Substitutions in an antibody Fv modelled against an HPr domain

The target was an HPr domain-containing protein from Candidatus Faecivivens, possibly a single domain of it: MKKVQILLQDMKRAQQLADFLTPIPGDFFLVSGSSVANAKSLIGILALKMGEPVELRIVGCSKEDEEKVLDKLRDGFLL

The starting design was this antibody Fv: VH: EVQLVESGGGLVQPGGSLRLSCAASGFLFSLYTIHWVRQAPGKGLEWVAGIDTYRDYTYYADSVKGRFTISADTSKNTAYLQMNSLRAEDTAVYYCAREHPNFAFVLDYWGQGTLVTVSS VL: DIQMTQSPSSLSASVGDRVTITCRASQDIDDLLAWYQQKPGKAPKLLISWANRLDSGVPSRFSGSGSGTDFTLTISSLQPEDFATYYCQQHYGGLWTFGQGTKVEIK

All structures were generated by a model, and all effects on binding were predicted from them rather than measured. H: and L: mark the binder's heavy and light chains, and residues without a prefix belong to the target. Numbering is sequential along each chain.

In the starting model, CDR-H3 lay along the target strand containing V36, hydrogen-bonding backbone to backbone and reaching F29 nearby. CDR-H1 and CDR-H2 covered helical residues, including D19, T22, L42 and I43. The light chain met the strands around D27, V36 and V59. Each trial was made on the running best and compared with it.

Trial 1 made H:Y32L in CDR-H1, where the tyrosine rested against I43. The design ranked far lower. It could not be placed reliably on the target, so the cause was uncertain, though leucine may have been a poor replacement for a broad, flat ring.

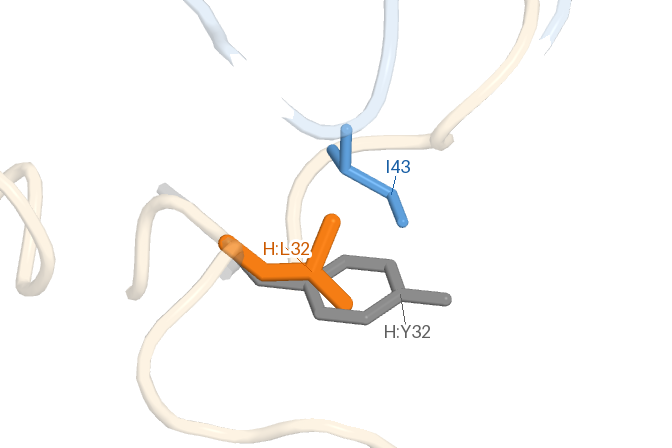
H:Y32L near I43, with the old side chain in gray, the new one in orange and target residues in blue. Dashes in these pictures mark polar contacts in a single prediction; a bond that most other predictions lack is treated as absent in the text.

Trial 2 made H:P101Y, replacing a CDR-H3 proline that also touched I43. This was predicted to impair binding severely. Tyrosine kept I43 and added A47, so lost contacts were not the explanation; proline may have held the loop in shape.

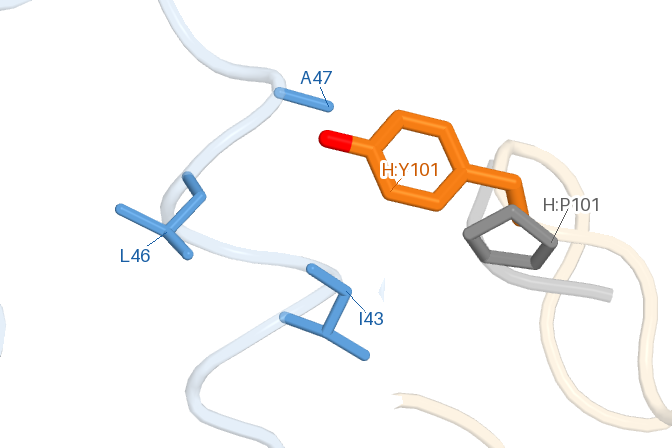
H:P101Y with I43, L46 and A47.

Trial 3 combined H:N102S with L:R53E. The CDR-H3 asparagine touched S35 and shared a backbone hydrogen bond with V36, while the CDR-L2 arginine bonded to the G33 backbone. The pair was predicted to be neutral and was not kept. Serine preserved asparagine's contacts, whereas glutamate merely grazed S34. The G33 bond seemed dispensable, although offsetting effects were possible.

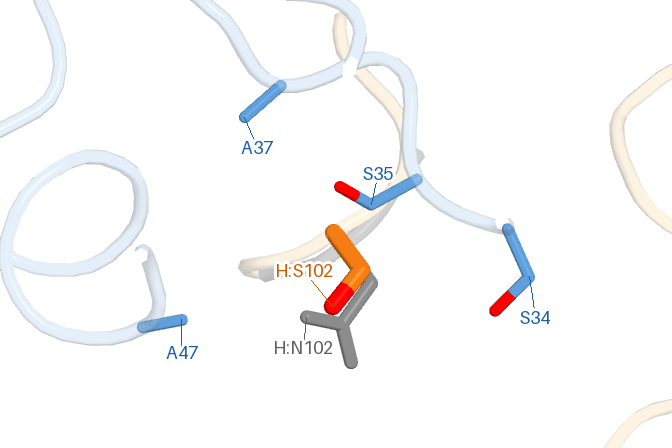
H:N102S with S34, S35, A37 and A47.

Trial 4 made H:F105W in CDR-H3, where phenylalanine lay against F29. The variant was far inferior by the score. No dependable binding arrangement emerged, and one possibility was that the larger indole did not fit beside F29.

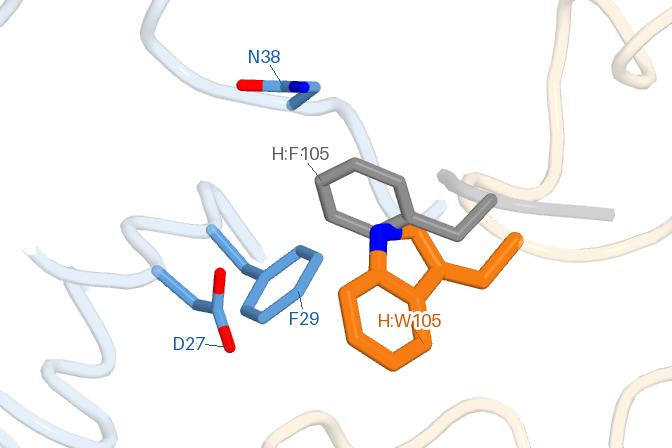
H:F105W with D27, F29 and N38.

Trial 5 made H:N102Q, again replacing the asparagine that met S35 and V36. It ranked higher and became the running best. Glutamine kept those contacts and added a backbone hydrogen bond with A37, while L:W96 left D27. Since the new bond involved main-chain atoms, the longer side chain probably helped indirectly, by settling the loop against the strand.

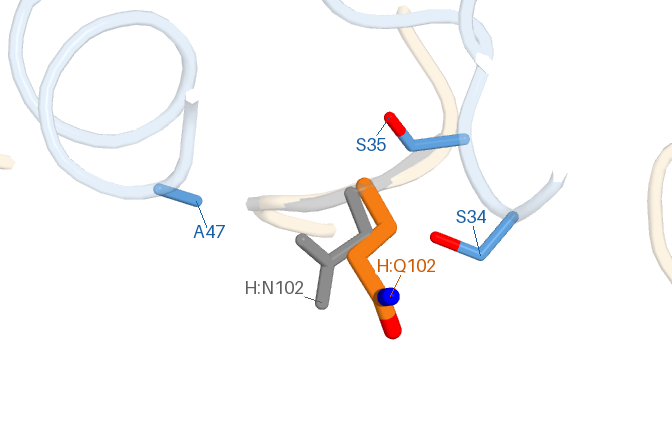
H:N102Q with S34, S35 and A47.

Trial 6 made L:G93R in CDR-L3, where glycine only brushed D27. The substitution was predicted to be beneficial and was carried forward. Arginine lay against V59, H:F105 gained N38, and L:Y92 lost M1. The long aliphatic stem of arginine plausibly covered hydrophobic surface that glycine could not reach.

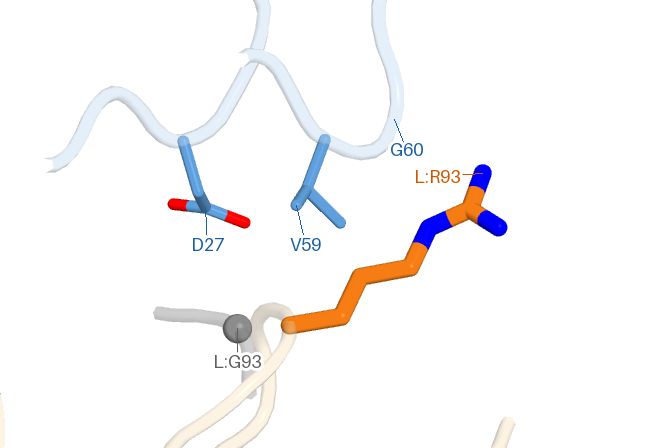
L:G93R with D27, V59 and G60.

Trial 7 made H:L31Y in CDR-H1. The leucine touched L42 and I43, with a backbone hydrogen bond to the latter. The ranking hardly moved, and leucine stayed. Tyrosine retained these contacts and reached L46, suggesting that this helical patch had room for a ring but little to gain from one.

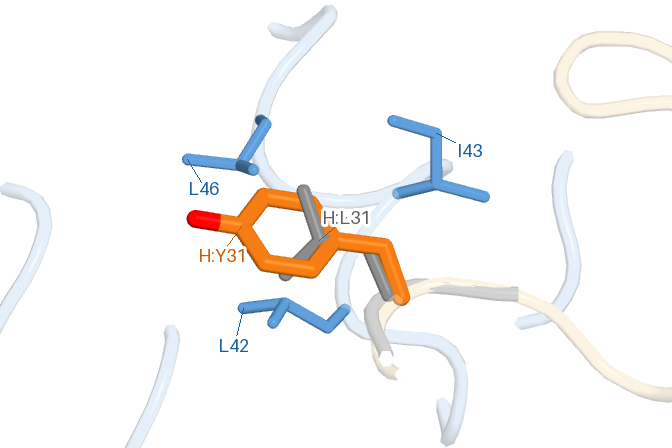
H:L31Y with L42, I43 and L46.

Trial 8 made L:L32N in CDR-L1, where leucine sat against F29 and V36. The design was predicted to bind much worse. Asparagine lost F29 and made only glancing contact with V36 and R57. Its polar amide probably suited this hydrophobic strand surface poorly.

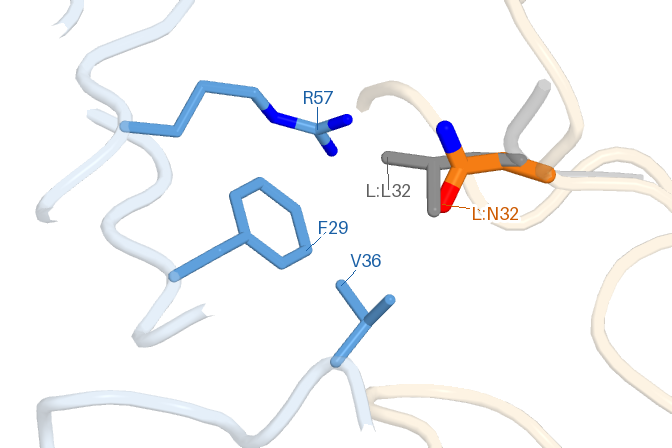
L:L32N with F29, V36 and R57.

Trial 9 tried L:L32V at the same leucine over F29 and V36. It ranked far lower. Valine lost both and scarcely reached R57, and a salt bridge gained between L:D30 and K3 did not rescue the design. Hydrophobicity apparently needed enough length to span the gap.

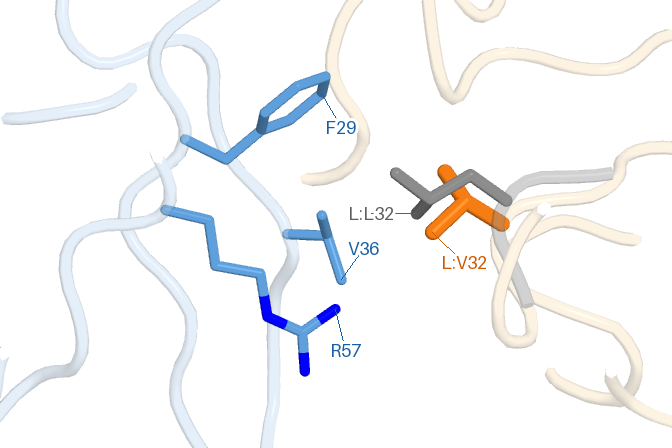
L:L32V with F29, V36 and R57.

Trial 10 replaced that leucine, still touching F29 and V36, through L:L32M. The result was inferior by the score, though less so than asparagine or valine. Methionine held F29 but traded V36 for V59, and the heavy chain lost hydrogen bonds to I43 and N38. The flexible side chain may have let the Fv shift.

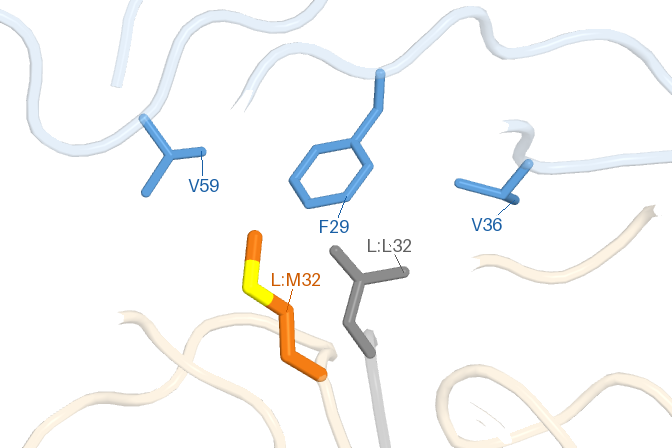
L:L32M with F29, V36 and V59.

Trial 11 made H:F103P in CDR-H3, where phenylalanine only skimmed S34, S35 and V36. This was predicted to be strongly deleterious. Proline still grazed V36, but the H:Q102 backbone bond to V36 disappeared, as did contacts of CDR-L2 with V31 and G33. Proline's constrained backbone probably distorted the pairing with the strand.

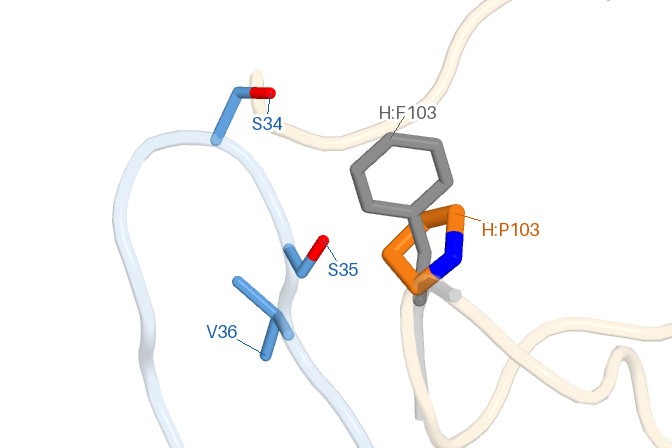
H:F103P with S34, S35 and V36.

Trial 12 paired H:L31V with H:E99D. The leucine met L42 and I43, and the CDR-H3 glutamate hydrogen-bonded to N38. Together they ranked far lower. Valine touched both helix residues but lacked the backbone bond to I43, aspartate made no lasting target contact, and H:P101 left I43. Both side chains were shorter, and either could have been responsible.

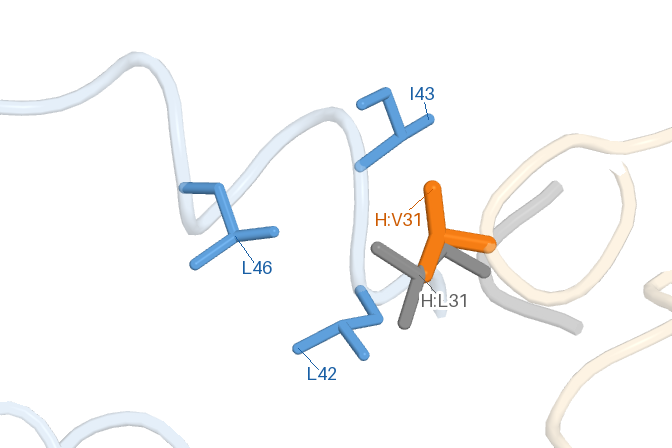
H:L31V with L42, I43 and L46.

Trial 13 made H:R55K in CDR-H2. The arginine formed a salt bridge with D19, touched A18 and T22, and bonded to the K40 backbone. The effect was predicted to be neutral, so arginine remained. Lysine kept only the salt bridge and T22, suggesting that positive charge near D19 mattered more than the guanidinium group's other contacts.

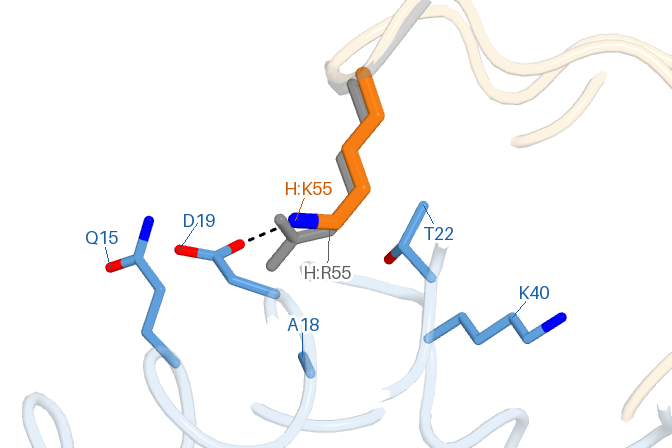
H:R55K with Q15, A18, D19, T22 and K40.

Trial 14 made H:A104P in CDR-H3. The alanine nestled among F29, A37 and N38 and shared a backbone hydrogen bond with V36. The variant was predicted to bind far worse. Its placement on the target was unreliable, but proline lacks an amide hydrogen and might have broken the strand pairing.

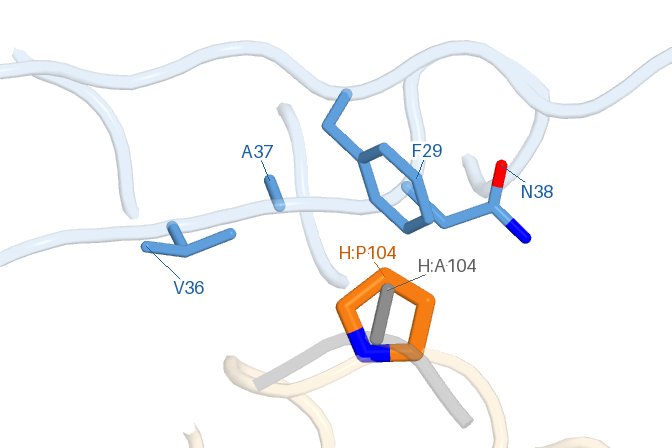
H:A104P with F29, V36, A37 and N38.

Trial 15 combined L:Y92F and L:R93Y in CDR-L3, where both old residues touched V59. The pair was predicted to impair binding. Both rings kept V59, with phenylalanine adding M1 and tyrosine adding G60, so the contacts did not explain the drop. Losing the hydroxyl at L:92 or the charge at L:93, near D27, might have contributed.

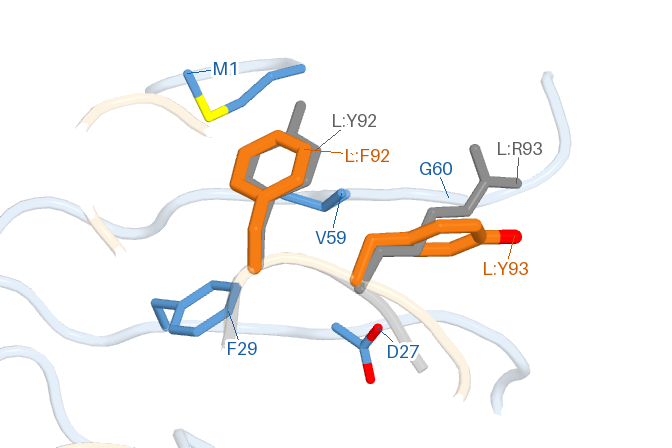
L:Y92F and L:R93Y with M1, D27, F29, V59 and G60.

Trial 16 joined H:Y57F with L:D30T. The CDR-H2 tyrosine rested on T22, and the CDR-L1 aspartate touched M1 and formed a salt bridge with R57. This design was superior by the score, and both substitutions were kept. Phenylalanine covered P23 as well as T22, while threonine gave up the salt bridge and only brushed M1. Elsewhere, H:Y54 gained a hydrogen bond to Q15 and L:R93 a salt bridge with D27. A nonpolar ring may have suited P23, but neither substitution could be credited alone.

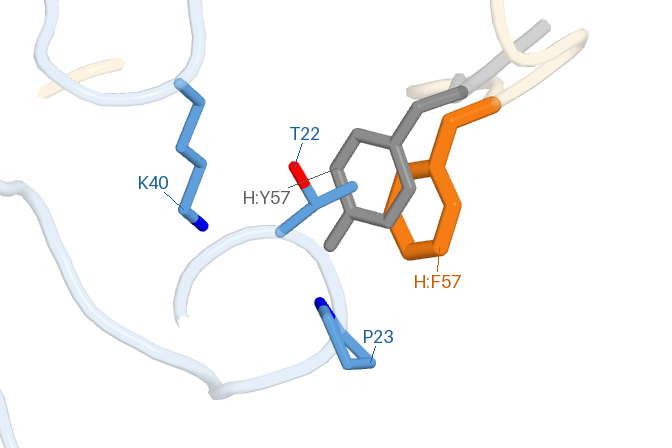
H:Y57F with T22, P23 and K40.

Trial 17 made H:L31M. By then the leucine touched L42, I43 and L46 and kept its backbone bond to I43. The variant ranked about level and was not adopted. Methionine covered the same residues without that bond, suggesting that hydrophobic coverage was sufficient here.

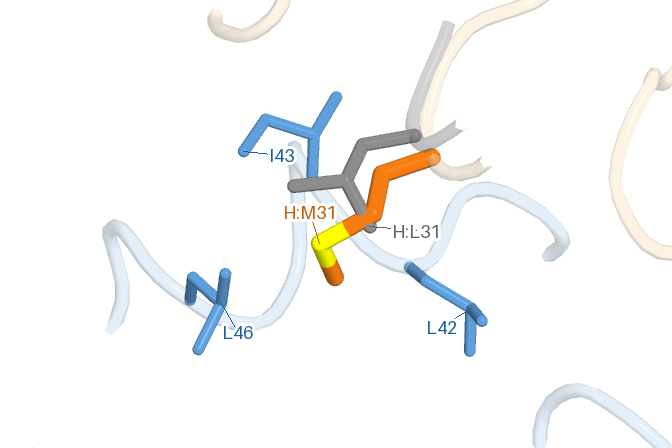
H:L31M with L42, I43 and L46.

Trial 18 combined H:L31I with L:L32F, replacing the leucines over L42, I43 and L46 and over F29 and V36, respectively. It ranked lower. Isoleucine lost L46 and the backbone bond, phenylalanine kept its partners, and heavy-chain hydrogen bonds to Q15, T22 and N38 vanished. Either isoleucine's branching near the backbone or phenylalanine's bulk could have displaced the Fv.

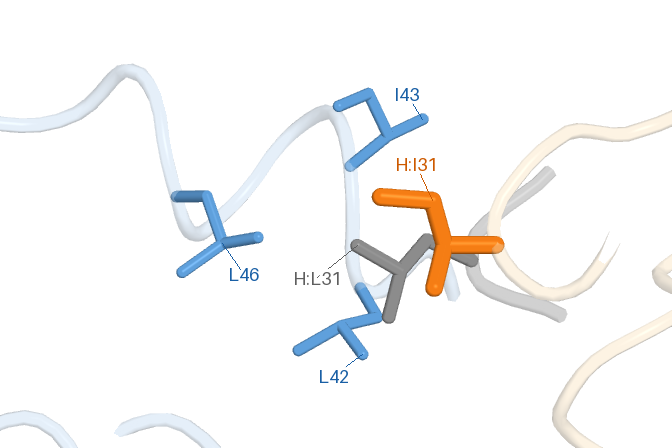
H:L31I with L42, I43 and L46.

The overall best was the design from trial 16, carrying H:Y57F, H:N102Q, L:D30T and L:G93R. It ranked far higher than the start, and its interface was predicted with confidence. Its sequence was: VH: EVQLVESGGGLVQPGGSLRLSCAASGFLFSLYTIHWVRQAPGKGLEWVAGIDTYRDFTYYADSVKGRFTISADTSKNTAYLQMNSLRAEDTAVYYCAREHPQFAFVLDYWGQGTLVTVSS VL: DIQMTQSPSSLSASVGDRVTITCRASQDITDLLAWYQQKPGKAPKLLISWANRLDSGVPSRFSGSGSGTDFTLTISSLQPEDFATYYCQQHYRGLWTFGQGTKVEIK

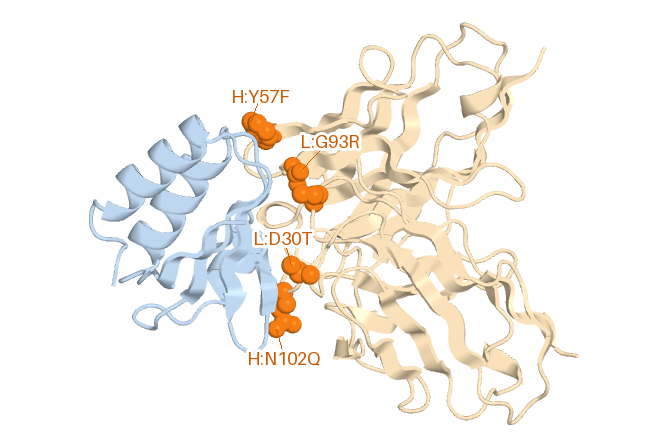
The final complex, with the target in pale blue, the binder in pale orange and side chains differing from the start as orange spheres.

For this target, the predictions favored a CDR-H3 paired backbone to backbone with V36 and A37, with proline at H:101, glutamine at H:102 and alanine at H:104. Around F29 they favored close hydrophobic fit, from phenylalanine at H:105 and leucine at L:32. On the helical side they favored tyrosine at H:32 against I43, leucine, methionine or tyrosine at H:31, and a positive side chain at H:55 facing D19. Arginine at L:93, near V59 and D27, was preferred to glycine, and phenylalanine at H:57 was favored together with threonine at L:30.

The predictions argued against proline at H:103 or H:104, tryptophan at H:105, tyrosine at H:101, leucine at H:32, and shorter, polar or more flexible replacements at L:32. Valine and isoleucine at H:31 and aspartate at H:99 remained suspect, having been tried only in pairs. Added contacts alone did not ensure better predicted binding.